# Reviewing a minibinder interface on fowlpox FPV093

The binder covers a largely helical surface of FPV093, a probable FAD-linked sulfhydryl oxidase from Fowlpox virus. Aromatic and aliphatic side chains form a hydrophobic patch there, with serines, a histidine, an asparagine and a lysine offering polar contacts.

Target sequence: MDPRYWGSSFWIVIFIIITKFKHDIETCKRHLYNICKALPCAECKDHALQAIQKNNIMSSNDINYIYFFFISLYNNLVFNPERCIDIKKVKKLI

Starting minibinder, 71 residues: QSFMEMVLEEAERKGVFKGKSSKEQRMIVMMAIKFYALAVVGSEEELENMPKSEKKEIANEFVKAIHKHFN

All structures and binding effects here are computed predictions, not laboratory measurements.

Initially, binder helix 2 sets Phe35 among the target's hydrophobic residues, while helix 4 lies along target Phe15, Ile16, Thr19 and Lys20. Each variant is made from the template, meaning the best design so far.

## The hydrophobic patch and target Lys20

The first variant combines V16Y, K20L and A65F. In a binder loop, Val16 contacts target Ile12, and the binder's Lys20 sits near the like-charged target Arg83. Ala65, on helix 4, grazes target Ile16 and Lys20.

The result is a predicted loss, and the template stays. Binder Phe65 reaches target Ile16, Thr19 and Lys20, but Tyr16 finds no lasting partner, and binder Glu61, His69 and Phe70 each lose a contact. The new ring may displace its neighbours, though the loop mutations could also contribute.

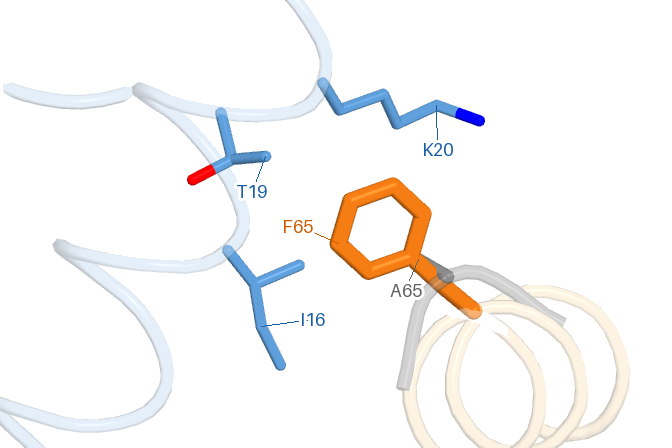
A65F beside target Ile16, Thr19 and Lys20, with the old side chain gray, the new one orange and target residues blue. Each close-up shows one of several predicted models, with close polar atoms joined by dashes; the text follows the consensus of the predictions, so the two can differ.

Next come F35Q, A65K and F70L. Binder Phe35 touches target Trp6, Ser9, Phe10, Val13, Ile35, Ala38, Leu39 and Pro40. On helix 4, Ala65 lies near target Ile16 and Lys20, and Phe70 rests against target Phe15 and Ile16.

This variant is far less likely to bind, by the model, and is dropped. It cannot be placed reliably on the target. A polar amide in the hydrophobic patch and a lysine beside target Lys20 are both plausible causes, but neither is tested alone.

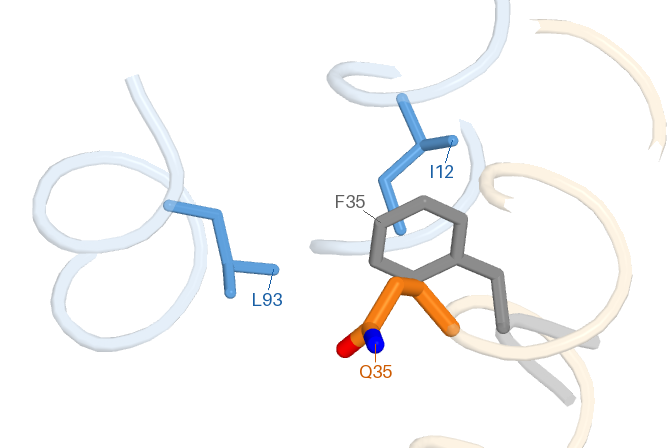
F35Q with target Ile12 and Leu93, the old binder overlaid on the new pose.

E61D shortens an acidic side chain on helix 4, where Glu61 lies against target Lys20 and forms a salt bridge with it.

The mutation is predicted to stabilize the complex and enters the template. Binder Asp61 keeps the salt bridge without the packing, and binder Tyr36 gains a hydrogen bond to the same lysine. In this setting the shorter acid may position the lysine better, which need not imply a general preference for aspartate.

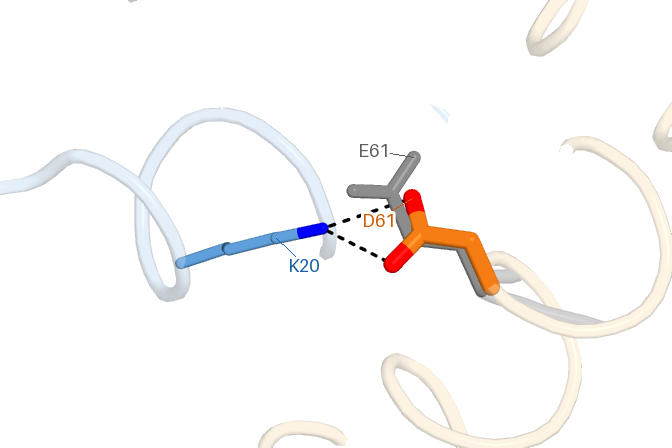
E61D beside target Lys20.

## Around target Tyr5, Trp6 and Ser9

M27S and M31N on helix 2 are tried with the reversal D61E. Binder Met27 brushes target Ser9, Met31 contacts target Trp6, and Asp61 pairs with target Lys20.

The calculation disfavors the set, so it is not kept. Binder Asn31 hydrogen-bonds to the backbone of target Tyr5 but gives up the tryptophan contact, and binder Tyr36 loses its hydrogen bond. The new polar contact may not repay the lost packing, although undoing E61D could also explain the result.

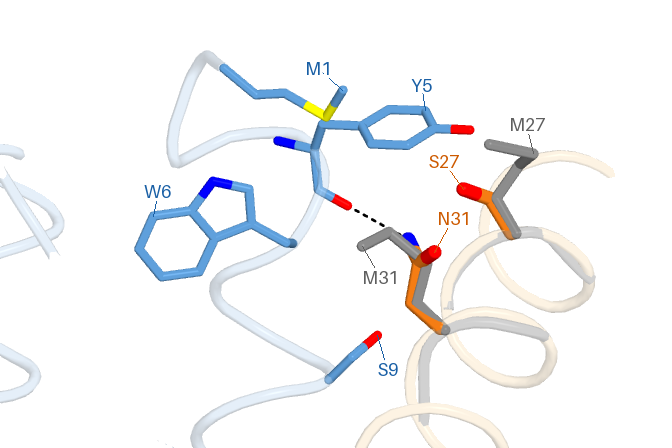
M31N and M27S with target Met1, Tyr5, Trp6 and Ser9.

Another helix 2 variant carries I28E, M31L and L38Y. Binder Ile28 touches target Ser8 and makes a backbone hydrogen bond with target Ser9. Met31 meets target Trp6, and Leu38 meets target Ala38.

Together these mutations are expected to hurt, and the template is unchanged. Binder Glu28 adds a hydrogen bond to target Ser8, Leu31 retains target Trp6, and Tyr38 extends to target Asn34 and Lys37. However, binder Phe70 leaves target Phe15 and Ile16, suggesting that added contacts on one helix can cost the other its fit.

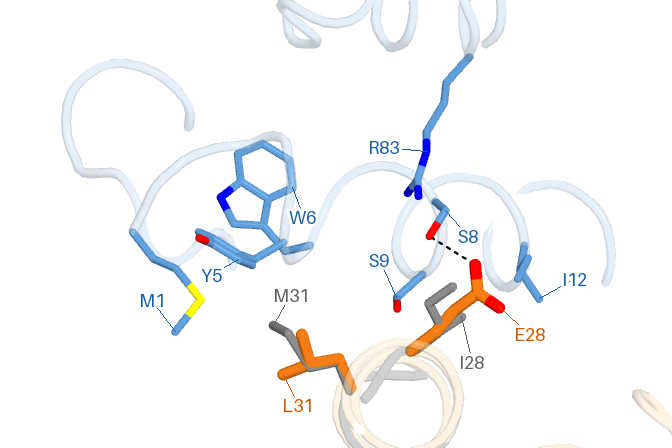
I28E and M31L with nearby target residues including Trp6, Ser8, Ser9 and Ile12.

## The pocket between target Phe10 and Ala38

F35G, H69E and N71L alter both contact regions. Binder Phe35 occupies the pocket in the hydrophobic patch, His69 contacts target Thr19 and Lys20, and the terminal Asn71 skims target Phe15.

The combination is predicted to destabilize the complex and is set aside. Binder Gly35 makes only faint contact with target Val13 and Ile35, Glu69 lies against target Ile16 and Thr19, and Leu71 has no consistent partner. Glycine empties the pocket and tends to weaken helices, making it a likely contributor.

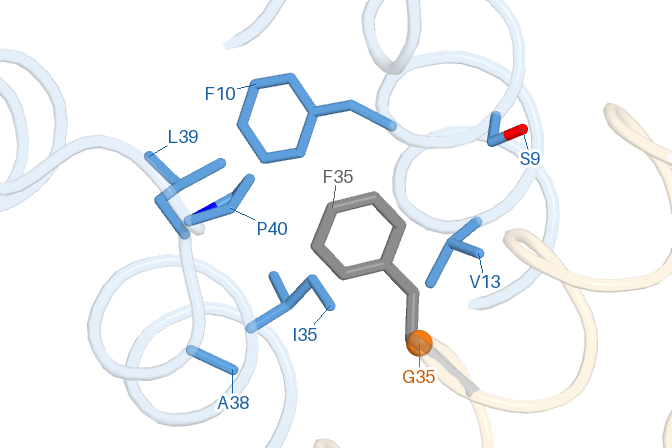
F35G among target Ser9, Phe10, Val13, Ile35, Ala38, Leu39 and Pro40.

The next variant joins F35L, L38H and G42Y. Beyond Phe35 in the pocket, binder Leu38 contacts target Ala38, and the loop residue Gly42 lightly touches target Asn34 and Lys37.

This brings a large predicted gain, and all three mutations enter the template. Binder Leu35 covers a smaller area, target Ser9, Phe10 and Ala38, while neither His38 nor Tyr42 engages the target consistently. The binder settles into a different position, with Met31 gaining target Ser9 and Tyr36 gaining target Ile16 but losing its hydrogen bond. The repositioning may matter, but the contacts do not explain the gain or single out a mutation.

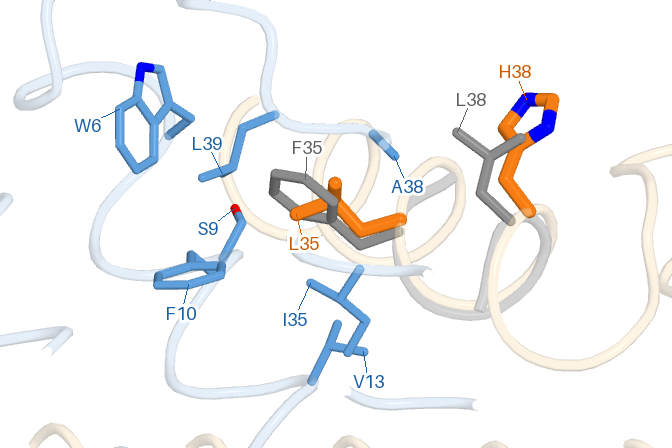
F35L and L38H with target Trp6, Ser9, Phe10, Val13, Ile35, Ala38 and Leu39.

## The borders at target His31, Trp11 and Ala38

A39T changes a helix 2 alanine that touches target Asn34 and Ile35 and makes a backbone hydrogen bond with target His31.

Predicted binding is about the same, and alanine stays. Binder Thr39 preserves the hydrogen bond and reaches target Ile17, while binder Met31 loses target Trp6 and Ser9. Gains and losses along the helix may cancel.

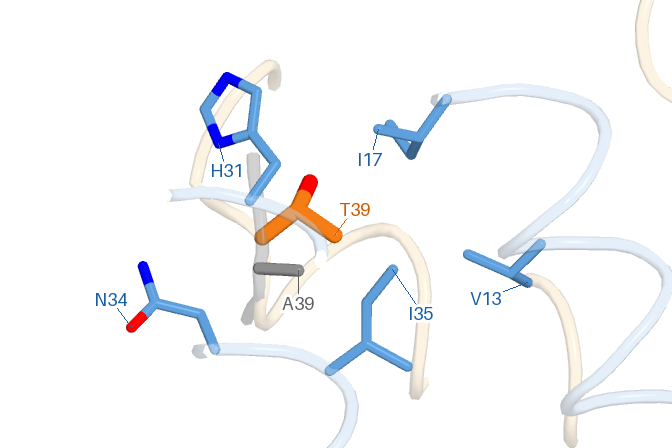
A39T with target Val13, Ile17, His31, Asn34 and Ile35.

H69Q replaces a helix 4 histidine that now hydrogen-bonds to target Ser8 and also contacts target Trp11, Ile12 and Tyr74.

The calculation is essentially indifferent, and histidine is retained. Binder Gln69 keeps target Trp11 and Ile12, which suggests that the ring and its hydrogen bond are dispensable here.

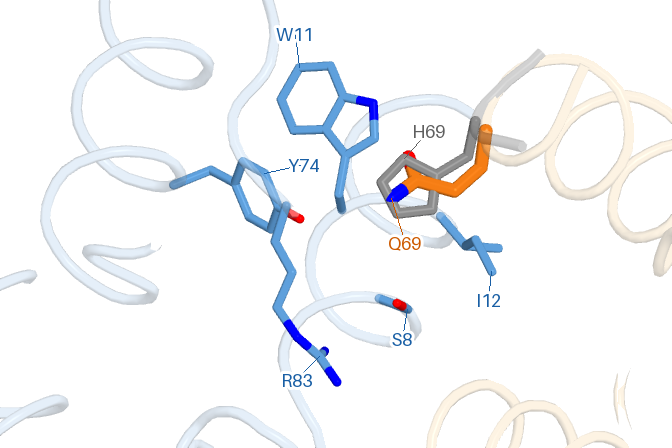
H69Q with target Ser8, Trp11, Ile12, Tyr74 and Arg83.

L35F, H38A and D61E follow. Binder Leu35 sits in the pocket, His38 has no persistent contact, and Asp61 pairs with target Lys20.

By the model, this variant is about as likely to bind as the template, which stays. Binder Phe35 regains its broad pocket contacts, Ala38 only grazes the target, and Glu61 holds the salt bridge. Fuller pocket coverage brings no evident advantage in this combination.

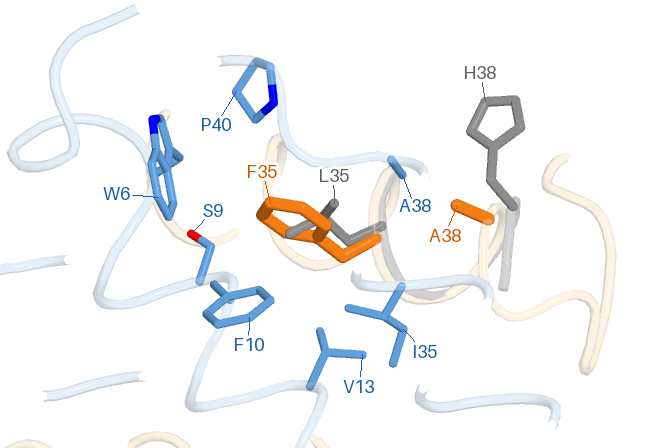
L35F and H38A with target Trp6, Ser9, Phe10, Val13, Ile35, Ala38 and Pro40.

## The ridge of target Ile12, Val13 and Ile16

D61E, F62I and A65G all fall on helix 4. Binder Asp61 forms the salt bridge, Phe62 contacts target Ile16, and Ala65 now rests on target Ile12 and Ile16.

There is no clear predicted gain or loss, and none is carried forward. Binder Ile62 keeps target Ile16, Gly65 makes only light contact, and Glu61 no longer forms the salt bridge. A renewed hydrogen bond from binder Tyr36 to target Lys20 may compensate.

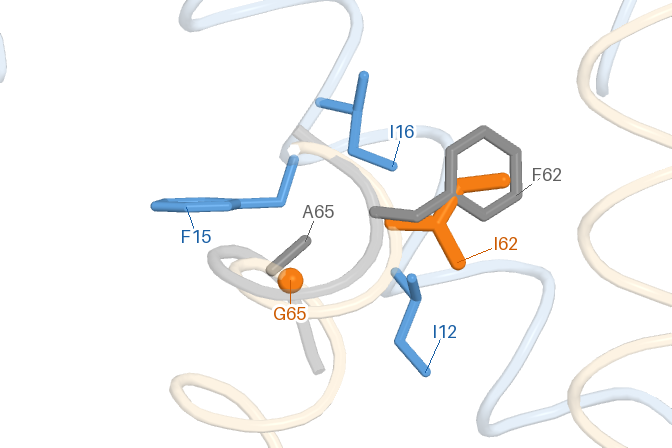
A65G and F62I with target Ile12, Phe15 and Ile16.

A32N, Y36E and A65F meet the ridge from both helices. Binder Ala32 touches target Ser9, Tyr36 covers target Val13 and Ile16, and Ala65 faces target Ile12 and Ile16.

The calculation strongly disfavors this variant, and it is discarded. No dependable binding arrangement emerges, so causes can only be inferred. Glutamate would put a charge against hydrophobic side chains, and the bulky Phe65 appears here in a second predicted loss.

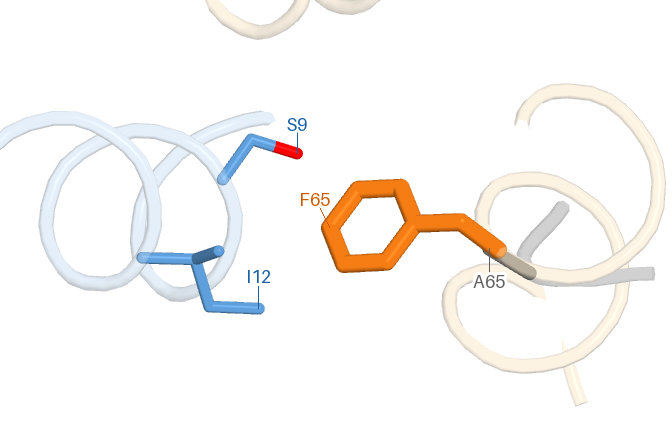
A65F with target Ser9 and Ile12, the old binder overlaid on the new pose.

L35F, D61E and F62I are then combined. Binder Leu35 contacts target Ser9, Phe10 and Ala38, Asp61 pairs with target Lys20, and Phe62 meets target Ile16.

The set is expected to help slightly and becomes the template. Binder Phe35 fills the pocket again, Ile62 holds target Ile16, and both Glu61 and Tyr36 engage target Lys20. Each mutation has already appeared in a neutral variant, so the small benefit may depend on the combination.

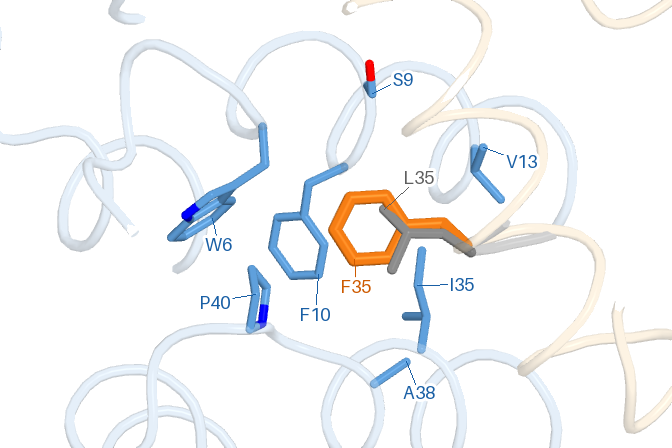
L35F with target Trp6, Ser9, Phe10, Val13, Ile35, Ala38 and Pro40.

A32I, M50L and I62L exchange nonpolar side chains. Binder Ala32 now only brushes target Ser9 and Val13, the loop residue Met50 has no regular partner, and Ile62 contacts target Ile16.

Expected binding hardly changes, and the template stands. Binder Ile32 reaches target Ser9, Ile12 and Val13, but Leu62 loosens against target Ile16, and Tyr36 loses both that residue and its hydrogen bond. These effects plausibly offset each other.

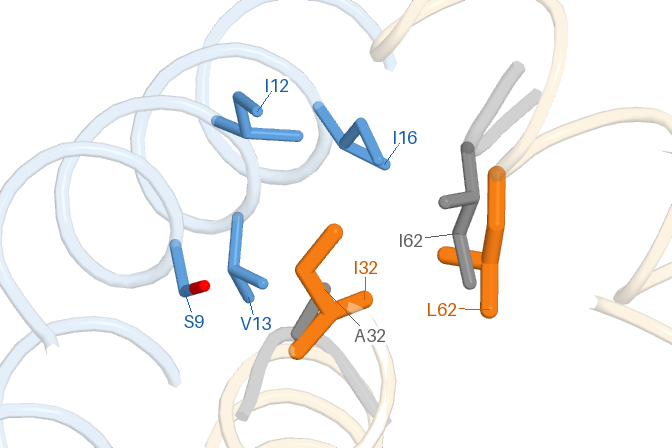
A32I and I62L with target Ser9, Ile12, Val13 and Ile16.

## The whole interface

The best design is the template produced by L35F, D61E and F62I: QSFMEMVLEEAERKGVFKGKSSKEQRMIVMMAIKFYAHAVVYSEEELENMPKSEKKEIANEIVKAIHKHFN

Because binder positions 35 and 61 return to their original residues, it differs from the start only by L38H, G42Y and F62I. By the model it is far more likely to bind than the starting design, and its interface is predicted with confidence.

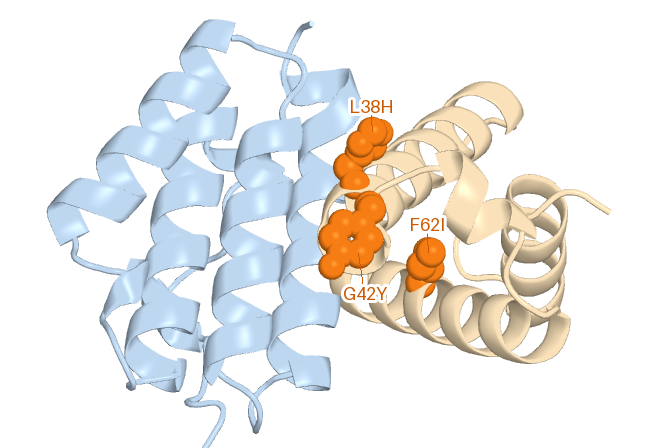
The final complex, with the target pale blue, the binder pale orange and side chains that differ from the start as orange spheres.

The predictions favor a hydrophobic side chain, phenylalanine or leucine, at binder position 35 for the pocket around target Phe10. Helix 2 supports it with Met31 against target Trp6, Tyr36 across target Val13 and Ile16, and backbone hydrogen bonds from positions 28 and 39 to target Ser9 and His31. Binder His38 and Tyr42 are worth keeping because they arrive with the large predicted gain, though their roles remain unexplained.

On helix 4, the favored designs have an acid at 61 near target Lys20, its preferred length depending on context. They also place phenylalanine or isoleucine at 62 and a small residue at 65 against target Ile16.

The predictions disfavor variants with glutamine or glycine at binder position 35, glutamate at 36, or phenylalanine or lysine at 65, although each is tested only alongside other mutations. They also give no consistent reward for extra local contacts that come at the expense of packing elsewhere.